Q: What is the target, and where does the binder sit?

A: It is 1-acyl-sn-glycerol-3-phosphate acyltransferase from an Actinomycetota bacterium. An antibody Fv lies along a stretch of strand and loop, next to helical surface rich in glutamate. All structures here, and all gains, losses and ties in binding, are computed rather than measured.

Q: Here is the target sequence: MADKPKPGIGRVALQSGAVVVPVAIYGSQKVRNWKKLQAPKVRVSFGEPLRYEIVADPTREQQQAVADEIFAEIKALYAELEASAKS

And the starting Fv, numbered sequentially along each chain: VH: QVHLVQSGAEVKEPGSSVTVSCKASGGILAIYPISWVRQAPGQGLEWMGGIFQVRGTATSAQRFQGRVTFTADESTTTVYMDLSSLRSDDTAVYYCAREVRWRADPTKPSSSRVFDSWGQGTLVTVSS VL: EIVMTQSPATLSLSSGERATLSCRASRSVSTNLAWYQQKPGQAPRLLIYDASRRATGFSARFAGSGSGTEFTLTISSLQSEDSAIYYCQQHYDKDSFTFGQGTKVEIK

Here is the predicted structure of the unmutated complex.
């Protein structure tokens, strides 16, 4: 369940034809650590913009495939950020 | 469709430099890789390199390394190409172009990096 | 660098004829090939991507085919508005883009 994104973002991308920009954010959970009075160290990474041909009535399989691709891009960006933060 | 608007034509002397700007009309440019492609009179298209502002990366084609620089304004709407040590064979129309990964079939692995929006072009003439 | 070679340089045909444009890559580019149409005084416009997929806004008269090193653009019945220069472009090499030198299509 946690390994597979919901298909809704895939439906929106296919129905709209809008450009999708994957974004990963690392360290956002540290922003609320007020007891340490610590400046937040949030890192952001942007992926390459994606565009899908418009499908007015996409199948669930189509929706899921797009959602999976976008999620995989975000996971790859997050892994990059995580690796750079630990170096 | 997003329109890319470039700065106007320039006439330059050999040995000088030129800066061409590219601005999105009504939008943010920083989230897209922006390439520069030139076209000498009667010739084809030649990729020069580009910039992806939000990733902090810039790439120059080998034949232009040392002479071309790609920069971006902090406003997120404008990128620049600077070409130095101009010579007469640098006379060309210079285009900026927006790169996207275009997907035809979401159920199959496929990735086309294509230029889906182009600026109107900027003629740079290097007099001899 | 992957070199893209187009032929013929110029193709002069009558309205209604079939135009066949060739593009050859110096190394395999799989299906990572696009075609652009450029009319006089205008910027290029994306026509075909993934070797065979037609961009929105172009007639079914345009068809792309091929893979690896040999690619073809066909215009099945030339119209006056199809007079343009057509460029192929590869993006198999992730560090560069290369274009063919172009094929000019003219209507007699």
């Amino acid at each position: 369940m946690a390994d597979k994104p919901k298909p809704g973002i895939g439906r929106v991308a296919l129905q709209s034809g809008a450009v999708v920009v994957p974004v990963a954010i690392y360290g956002s959970q540290k922003v609320r650590n007020w007891k340490k009075l610590q400046a937040p160290k949030v890192r952001v990474s942007f992926g390459e913009p994606l565009r899908y041909e418009i499908v007015a009535d996409p199948t669930r399989e189509q929706q899921q495939a797009v959602a999976d691709e976008i999620f995989a891009e975000i996971k790859a960006l997050y892994a990059e950020l995580e690796a750079s933060a630990k170096s | 469709q997003v329109h890319l608007v470039q700065s106007g034509a320039e006439v330059k002397e050999p040995g000088s430099s030129v800066t061409v700007s590219c601005k999105a009309s009504g939008g943010i440019l920083a989230i897209y890789p922006i390439s520069w492609v030139r076209q000498a009179p009667g010739q084809g298209l030649e990729w020069m390199g580009g910039i992806f502002q939000v990733r902090g990366t810039a790439t120059s084609a080998q034949r232009f390394q040392g002479r071309v620089t790609f920069t971006a304004d902090e406003s997120t709407t404008t990128v620049y190409m600077d070409l130095s040590s101009l010579r007469s064979d640098d006379t060309a129309v210079y285009y900026c172009a927006r790169e996207v990964r275009w997907r035809a079939d979401p159920t199959k692995p496929s990735s086309s990096r294509v230029f889906d929006s182009w600026g109107q072009g900027t003629l740079v003439t290097v007099s001899s | 660098e992957i070199v893209m070679t187009q032929s013929p340089a110029t193709l002069s045909l009558s309205s209604g004829e079939r135009a066949t444009l060739s593009c050859r890559a110096s190394r395999s580019v799989s299906t990572n090939l696009a075609w652009y149409q450029q009319k006089p005084g205008q910027a290029p416009r994306l026509l075909i991507y993934d070797a065979s997929r037609r961009a929105t806004g172009f007639s079914a008269r345009f068809a792309g085919s091929g893979s690896g090193t040999e690619f073809t653009l066909t215009i099945s019945s030339l119209q006056s508005e199809d007079s343009a220069i057509y460029y192929c472009q590869q993006h198999y090499d992730k560090d560069s883009f290369t274009f063919g030198q172009g094929t000019k299509v003219e209507i007699k």

What do VH E99->V, R103->H and A104->K do to binding?

A: Nothing notable; predicted binding holds steady. VH V99 removes a like charge near target E48, but VH H103 trades a salt bridge to target E69 for a hydrogen bond and loses a backbone bond to target E53, which VH K104 only grazes. These effects may cancel. The starting design remains the parent sequence, the best so far, on which each step builds.

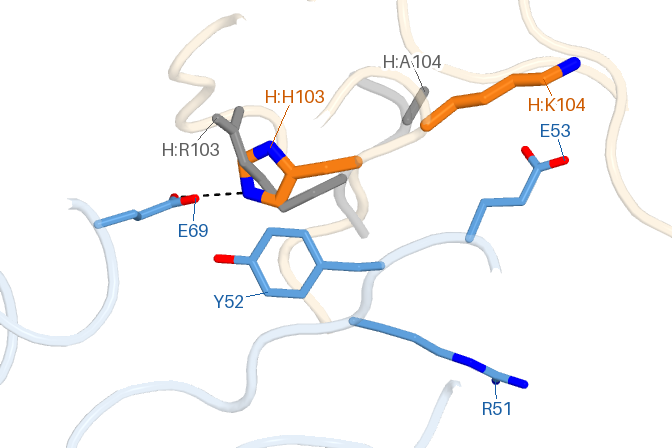
VH R103->H and A104->K near target R51, Y52, E53 and E69, with old side chains gray, new ones orange and target residues blue. The close-ups each come from a single predicted structure, whose polar contacts are dashed; only those that persist from model to model count as bonds in the text.

Q: Judge the VH F52->N, R55->S and V100->I variant: does binding drop?

A: Yes, it drops sharply in the prediction. In the parent sequence, VH F52 rests against target G47 and E48, VH V100 against target P49, and VH R55 bonds to target S45, F46 and E80. The variant cannot be placed reliably, but serine probably lacks the reach and charge to replace that arginine.

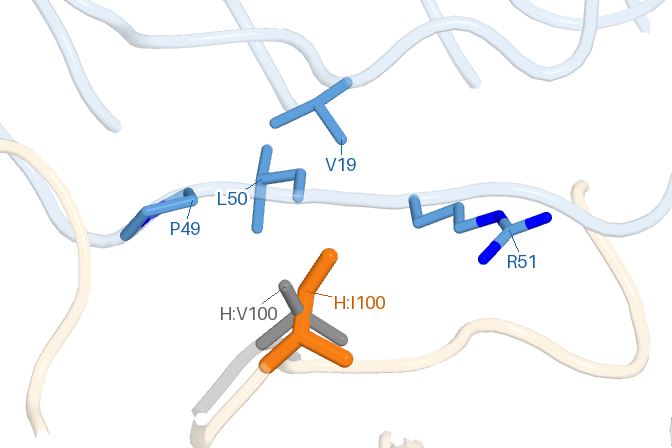
VH V100->I near target V19, P49, L50 and R51.

Q: What is your best estimate: do VH R55->Y and R103->H strengthen, weaken or preserve binding?

A: They weaken it, by this estimate. The new contacts are uncertain, but both mutations remove arginines that paired with target glutamates, E80 and E69. Tyrosine and a mostly neutral histidine would be poor substitutes for those charges.

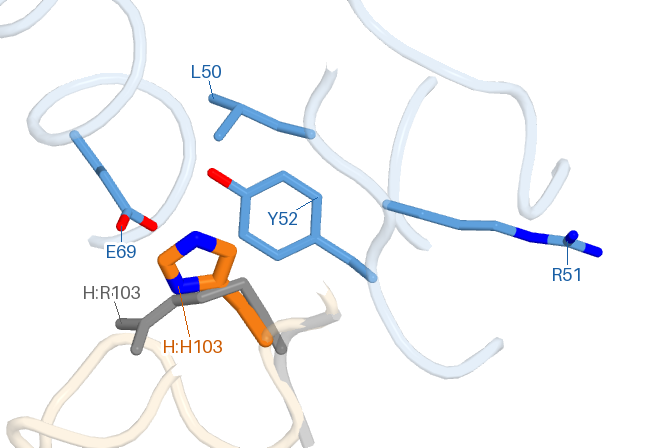
VH R103->H near target L50, R51, Y52 and E69.

Q: Can VH Y32->L and R55->P be regarded as beneficial?

A: No, they are predicted to be highly detrimental, and no dependable bound structure emerges. Leucine replaces a ring that lay against target V19 and P49. Proline cannot supply the arginine's hydrogen bonds or salt bridge, and may also distort CDR-H2.

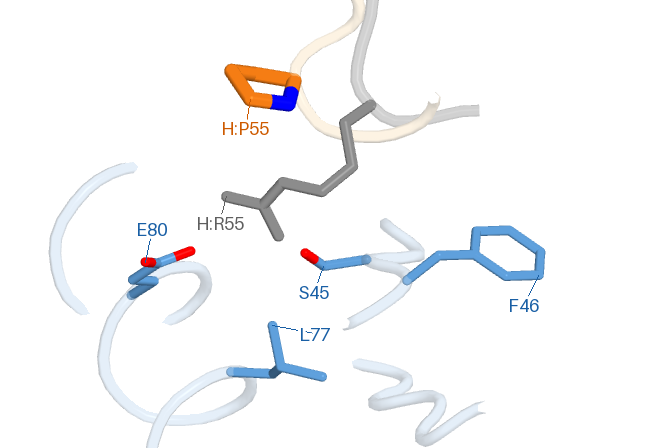
VH R55->P, overlaid on the parent's pose, near target S45, F46, L77 and E80.

Q: Estimate whether VH I31->V and R103->K improve, impair or maintain binding.

A: They likely improve it, and this becomes the parent sequence. VH V31 keeps target F46 and adds target V21. VH K103 retains the backbone bonds and the salt bridge to target E69 while also touching target L50. Nearby, VH R101 and W102 gain hydrogen bonds to target E48 and E53, respectively. The fit seems closer with the charge preserved, though either mutation could be responsible.

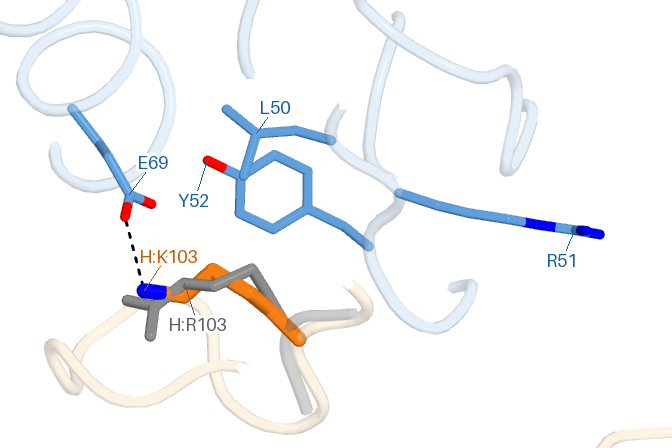
VH R103->K near target L50, R51, Y52 and E69.

Q: What do VH R98->E, E99->P and K103->R do to binding?

A: They greatly weaken predicted binding. Neither VH E98 nor P99 holds a target contact, and the hydrogen bonds just gained disappear. VH R103 still pairs with target E69, a like charge near target R51 is gone, and VH R113 gains a salt bridge to target E48, so contacts explain the size of the loss poorly. Proline may strain the base of CDR-H3.

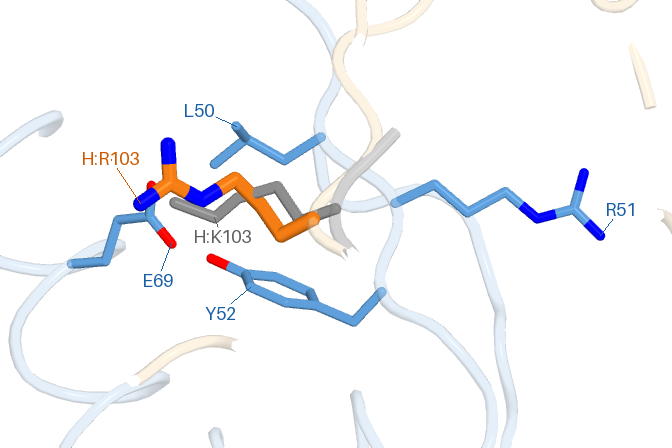
VH K103->R near target L50, R51, Y52 and E69.

Q: Judge VH F52->L, E99->D and T107->S: does binding drop?

A: Yes, modelled binding drops steeply. Beforehand, VH F52 touches target E48, VH T107 touches target Q62, and VH E99 brushes target P49. All the replacements are smaller and might loosen the packing, but without a trustworthy structure the cause is unclear.

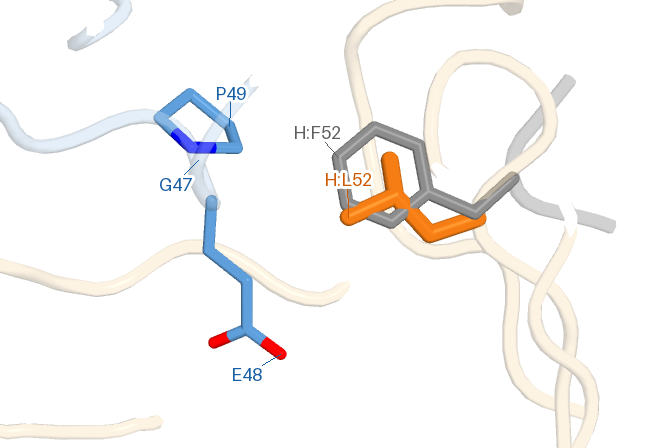
VH F52->L near target G47, E48 and P49.

Q: By your best estimate, do VH W102->I and D116->E strengthen, weaken or preserve binding?

A: They strengthen it, by this estimate, and both carry forward. VH I102 still lies against target R51, although the tryptophan's hydrogen bond to target E53 is lost. VH E116 keeps the salt bridge to target R51, perhaps at a more comfortable reach. That arginine is no longer close to the like-charged VH R98, and VL Y49 gains packing against target E53.

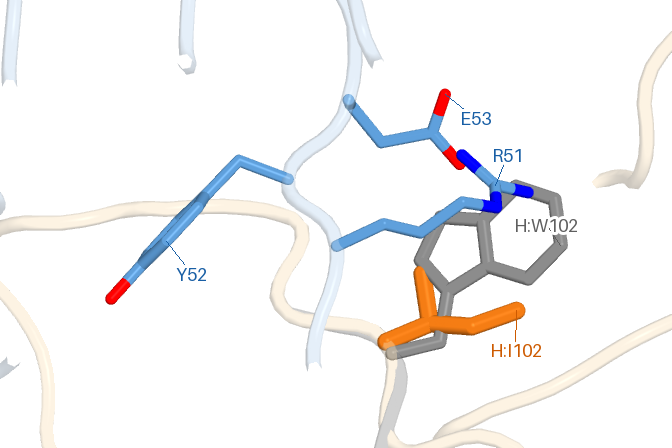
VH W102->I near target R51, Y52 and E53.

Q: Can VH I102->D, K103->R and E116->K be regarded as beneficial?

A: No, they are computed to be very detrimental, leaving the binding geometry unresolved. VH K116 puts a positive charge where target R51 had an acidic partner, and VH D102 removes the hydrophobic side chain beside it. Both could hurt, while the return to VH R103 preserves charge.

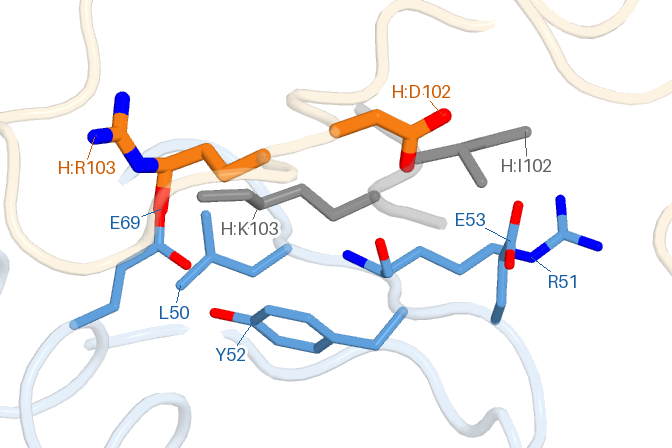
VH K103->R and I102->D near target L50, R51, Y52, E53 and E69.

Q: Estimate whether VH Y32->I, I102->A and A104->G improve, impair or maintain binding.

A: They likely impair it severely. The variant has no reliable placement, but smaller side chains may cover less of target V19 and P49 at VH 32, and less of target R51 at VH 102. Glycine, replacing an alanine that only skimmed target E53, could make the loop floppier.

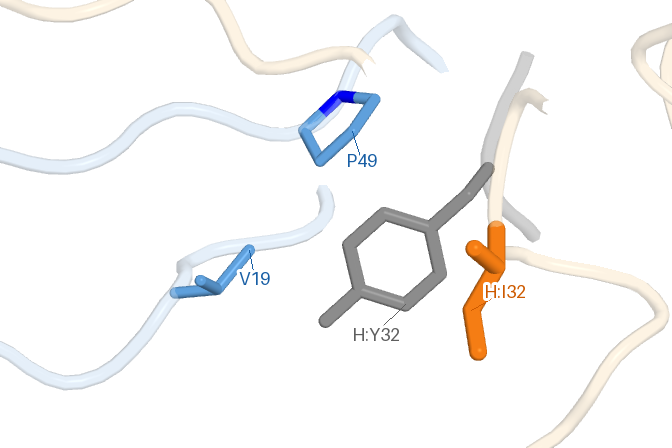
VH Y32->I near target V19 and P49.

Q: What do VH R55->F, R101->M and K103->W do to binding?

A: They are expected to weaken it greatly. The parent's salt bridges run from VH R55 to target E80, VH R101 to target E48 and E73, and VH K103 to target E69. The new arrangement is uncertain, but hydrophobic replacements can form none of these, a plausible cause on so acidic a surface.

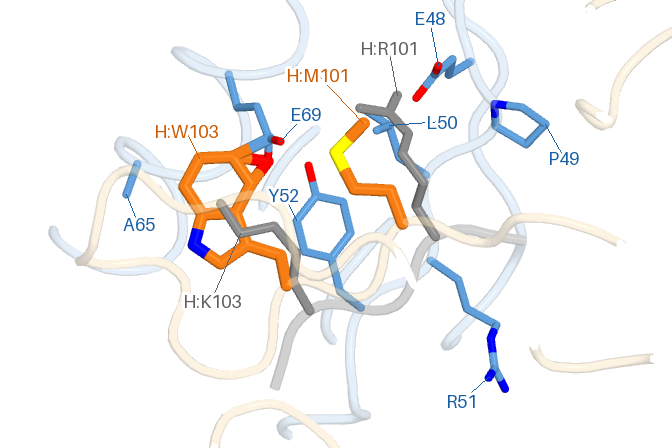
VH R101->M and K103->W near target E48 through Y52, A65 and E69.

Q: Judge VH V100->L and R101->Q: does binding drop?

A: Yes, predicted binding drops. VH L100 adds target L50 and R51 to its contacts, but VH I102 loses target R51. VH Q101 keeps the backbone pairing with target P49 and R51 while losing the salt bridges to target E48 and E73. Extra packing apparently does not compensate for the missing charge.

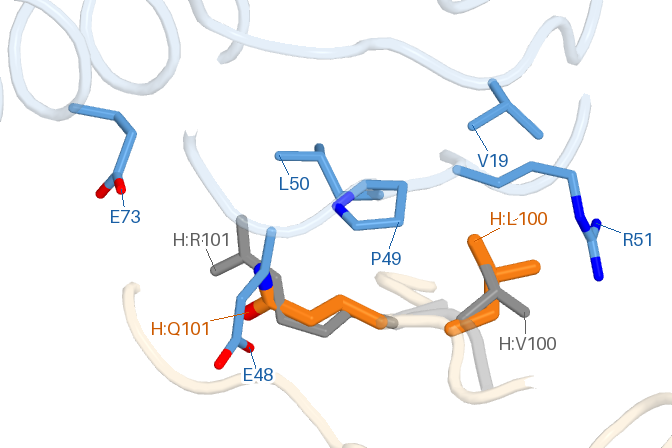
VH R101->Q and V100->L near target V19, E48 through R51, and E73.

Q: Could you estimate whether VH F52->I, V100->Q and S111->V strengthen, weaken or preserve binding?

A: They strengthen it, by this estimate, giving a new parent sequence. VH Q100 shifts from target V19 and P49 to target R51, which may suit its longer, polar side chain. VH I52 keeps target E48 but loses G47, and VH V111 only brushes target L50 and E69. CDR-H1 contacts also shift: VH V31 gains target P49, while VH Y32 loses target V19. These exchanges single out no one mutation.

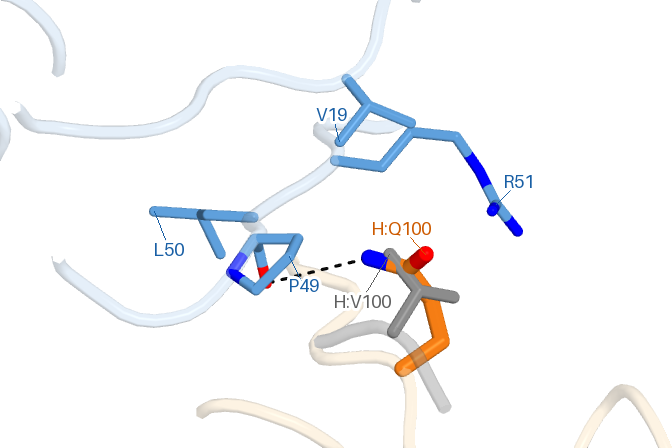
VH V100->Q near target V19, P49, L50 and R51.

Q: Can VH I52->V and VL R53->D be regarded as beneficial?

A: No, they are detrimental in the model. VL R53 formed a salt bridge with target E53, whereas aspartate sets negative against negative. The shorter VH V52 also scarcely reaches target E48. Repulsion and lost packing may both contribute.

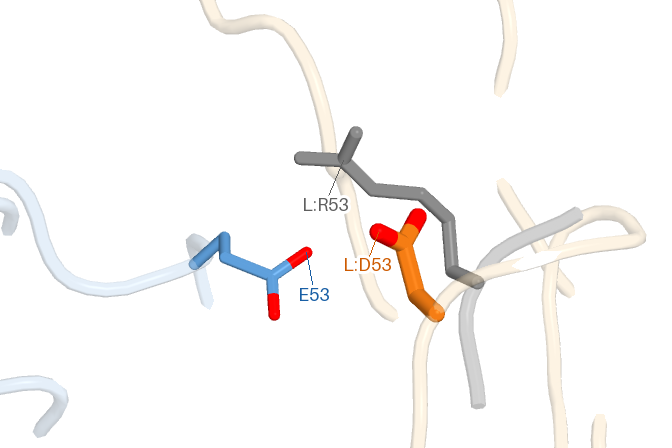
VL R53->D near target E53.

Q: Estimate whether VH I34->V and R113->Y improve, impair or maintain binding.

A: They likely maintain it, so the parent sequence stays. VH 34 has no lasting target contact either way, and VH Y113 gains only a glancing one with target E48. VH P106 picks up target Y52 and V66, while VH R101 loses a hydrogen bond to target P49. Both mutated positions seem peripheral.

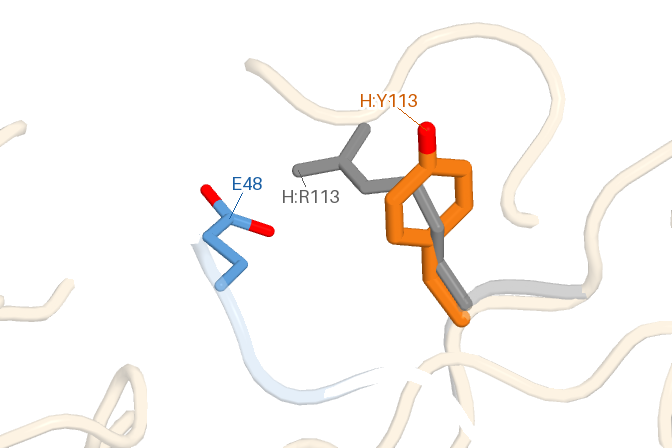
VH R113->Y near target E48.

Q: Which design is best overall?

A: The one carrying VH I31->V, F52->I, V100->Q, W102->I, R103->K, S111->V and D116->E. It is predicted to bind far better than the start, with a confidently modelled interface.

Its sequence is: VH: QVHLVQSGAEVKEPGSSVTVSCKASGGILAVYPISWVRQAPGQGLEWMGGIIQVRGTATSAQRFQGRVTFTADESTTTVYMDLSSLRSDDTAVYYCAREQRIKADPTKPSVSRVFESWGQGTLVTVSS VL: EIVMTQSPATLSLSSGERATLSCRASRSVSTNLAWYQQKPGQAPRLLIYDASRRATGFSARFAGSGSGTEFTLTISSLQSEDSAIYYCQQHYDKDSFTFGQGTKVEIK

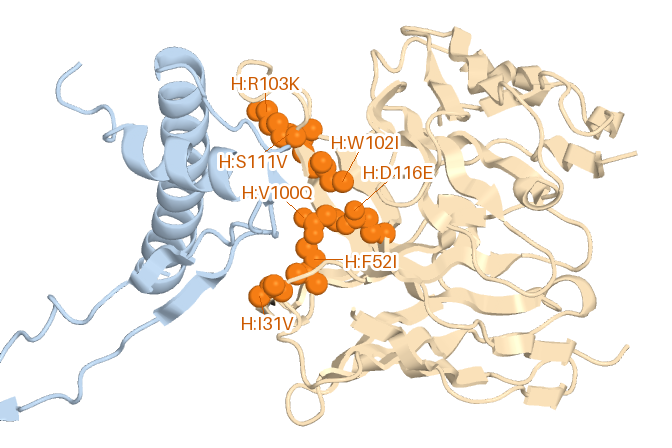
The final complex, with the target pale blue, the binder pale orange and side chains that differ from the start as orange spheres.

Q: What does this target want from a binder?

A: The predictions favor a CDR-H3 whose backbone pairs with target R51 and E53, surrounded by complementary charges. VH R55, R101 and K103 meet target E80, E73 and E69, respectively, and VL R53 meets target E53. The positive target R51 suits an acidic partner, VH E116, with VH Q100 and I102 packed alongside. Around target F46 through P49, they favor hydrophobic cover from VH V31, Y32, I52 and V54.

They disfavor neutralizing or reversing those charges, introducing proline at VH 55 or 99, and trimming VH Y32 or I102. Since every step combines mutations, these preferences for individual positions remain inferences.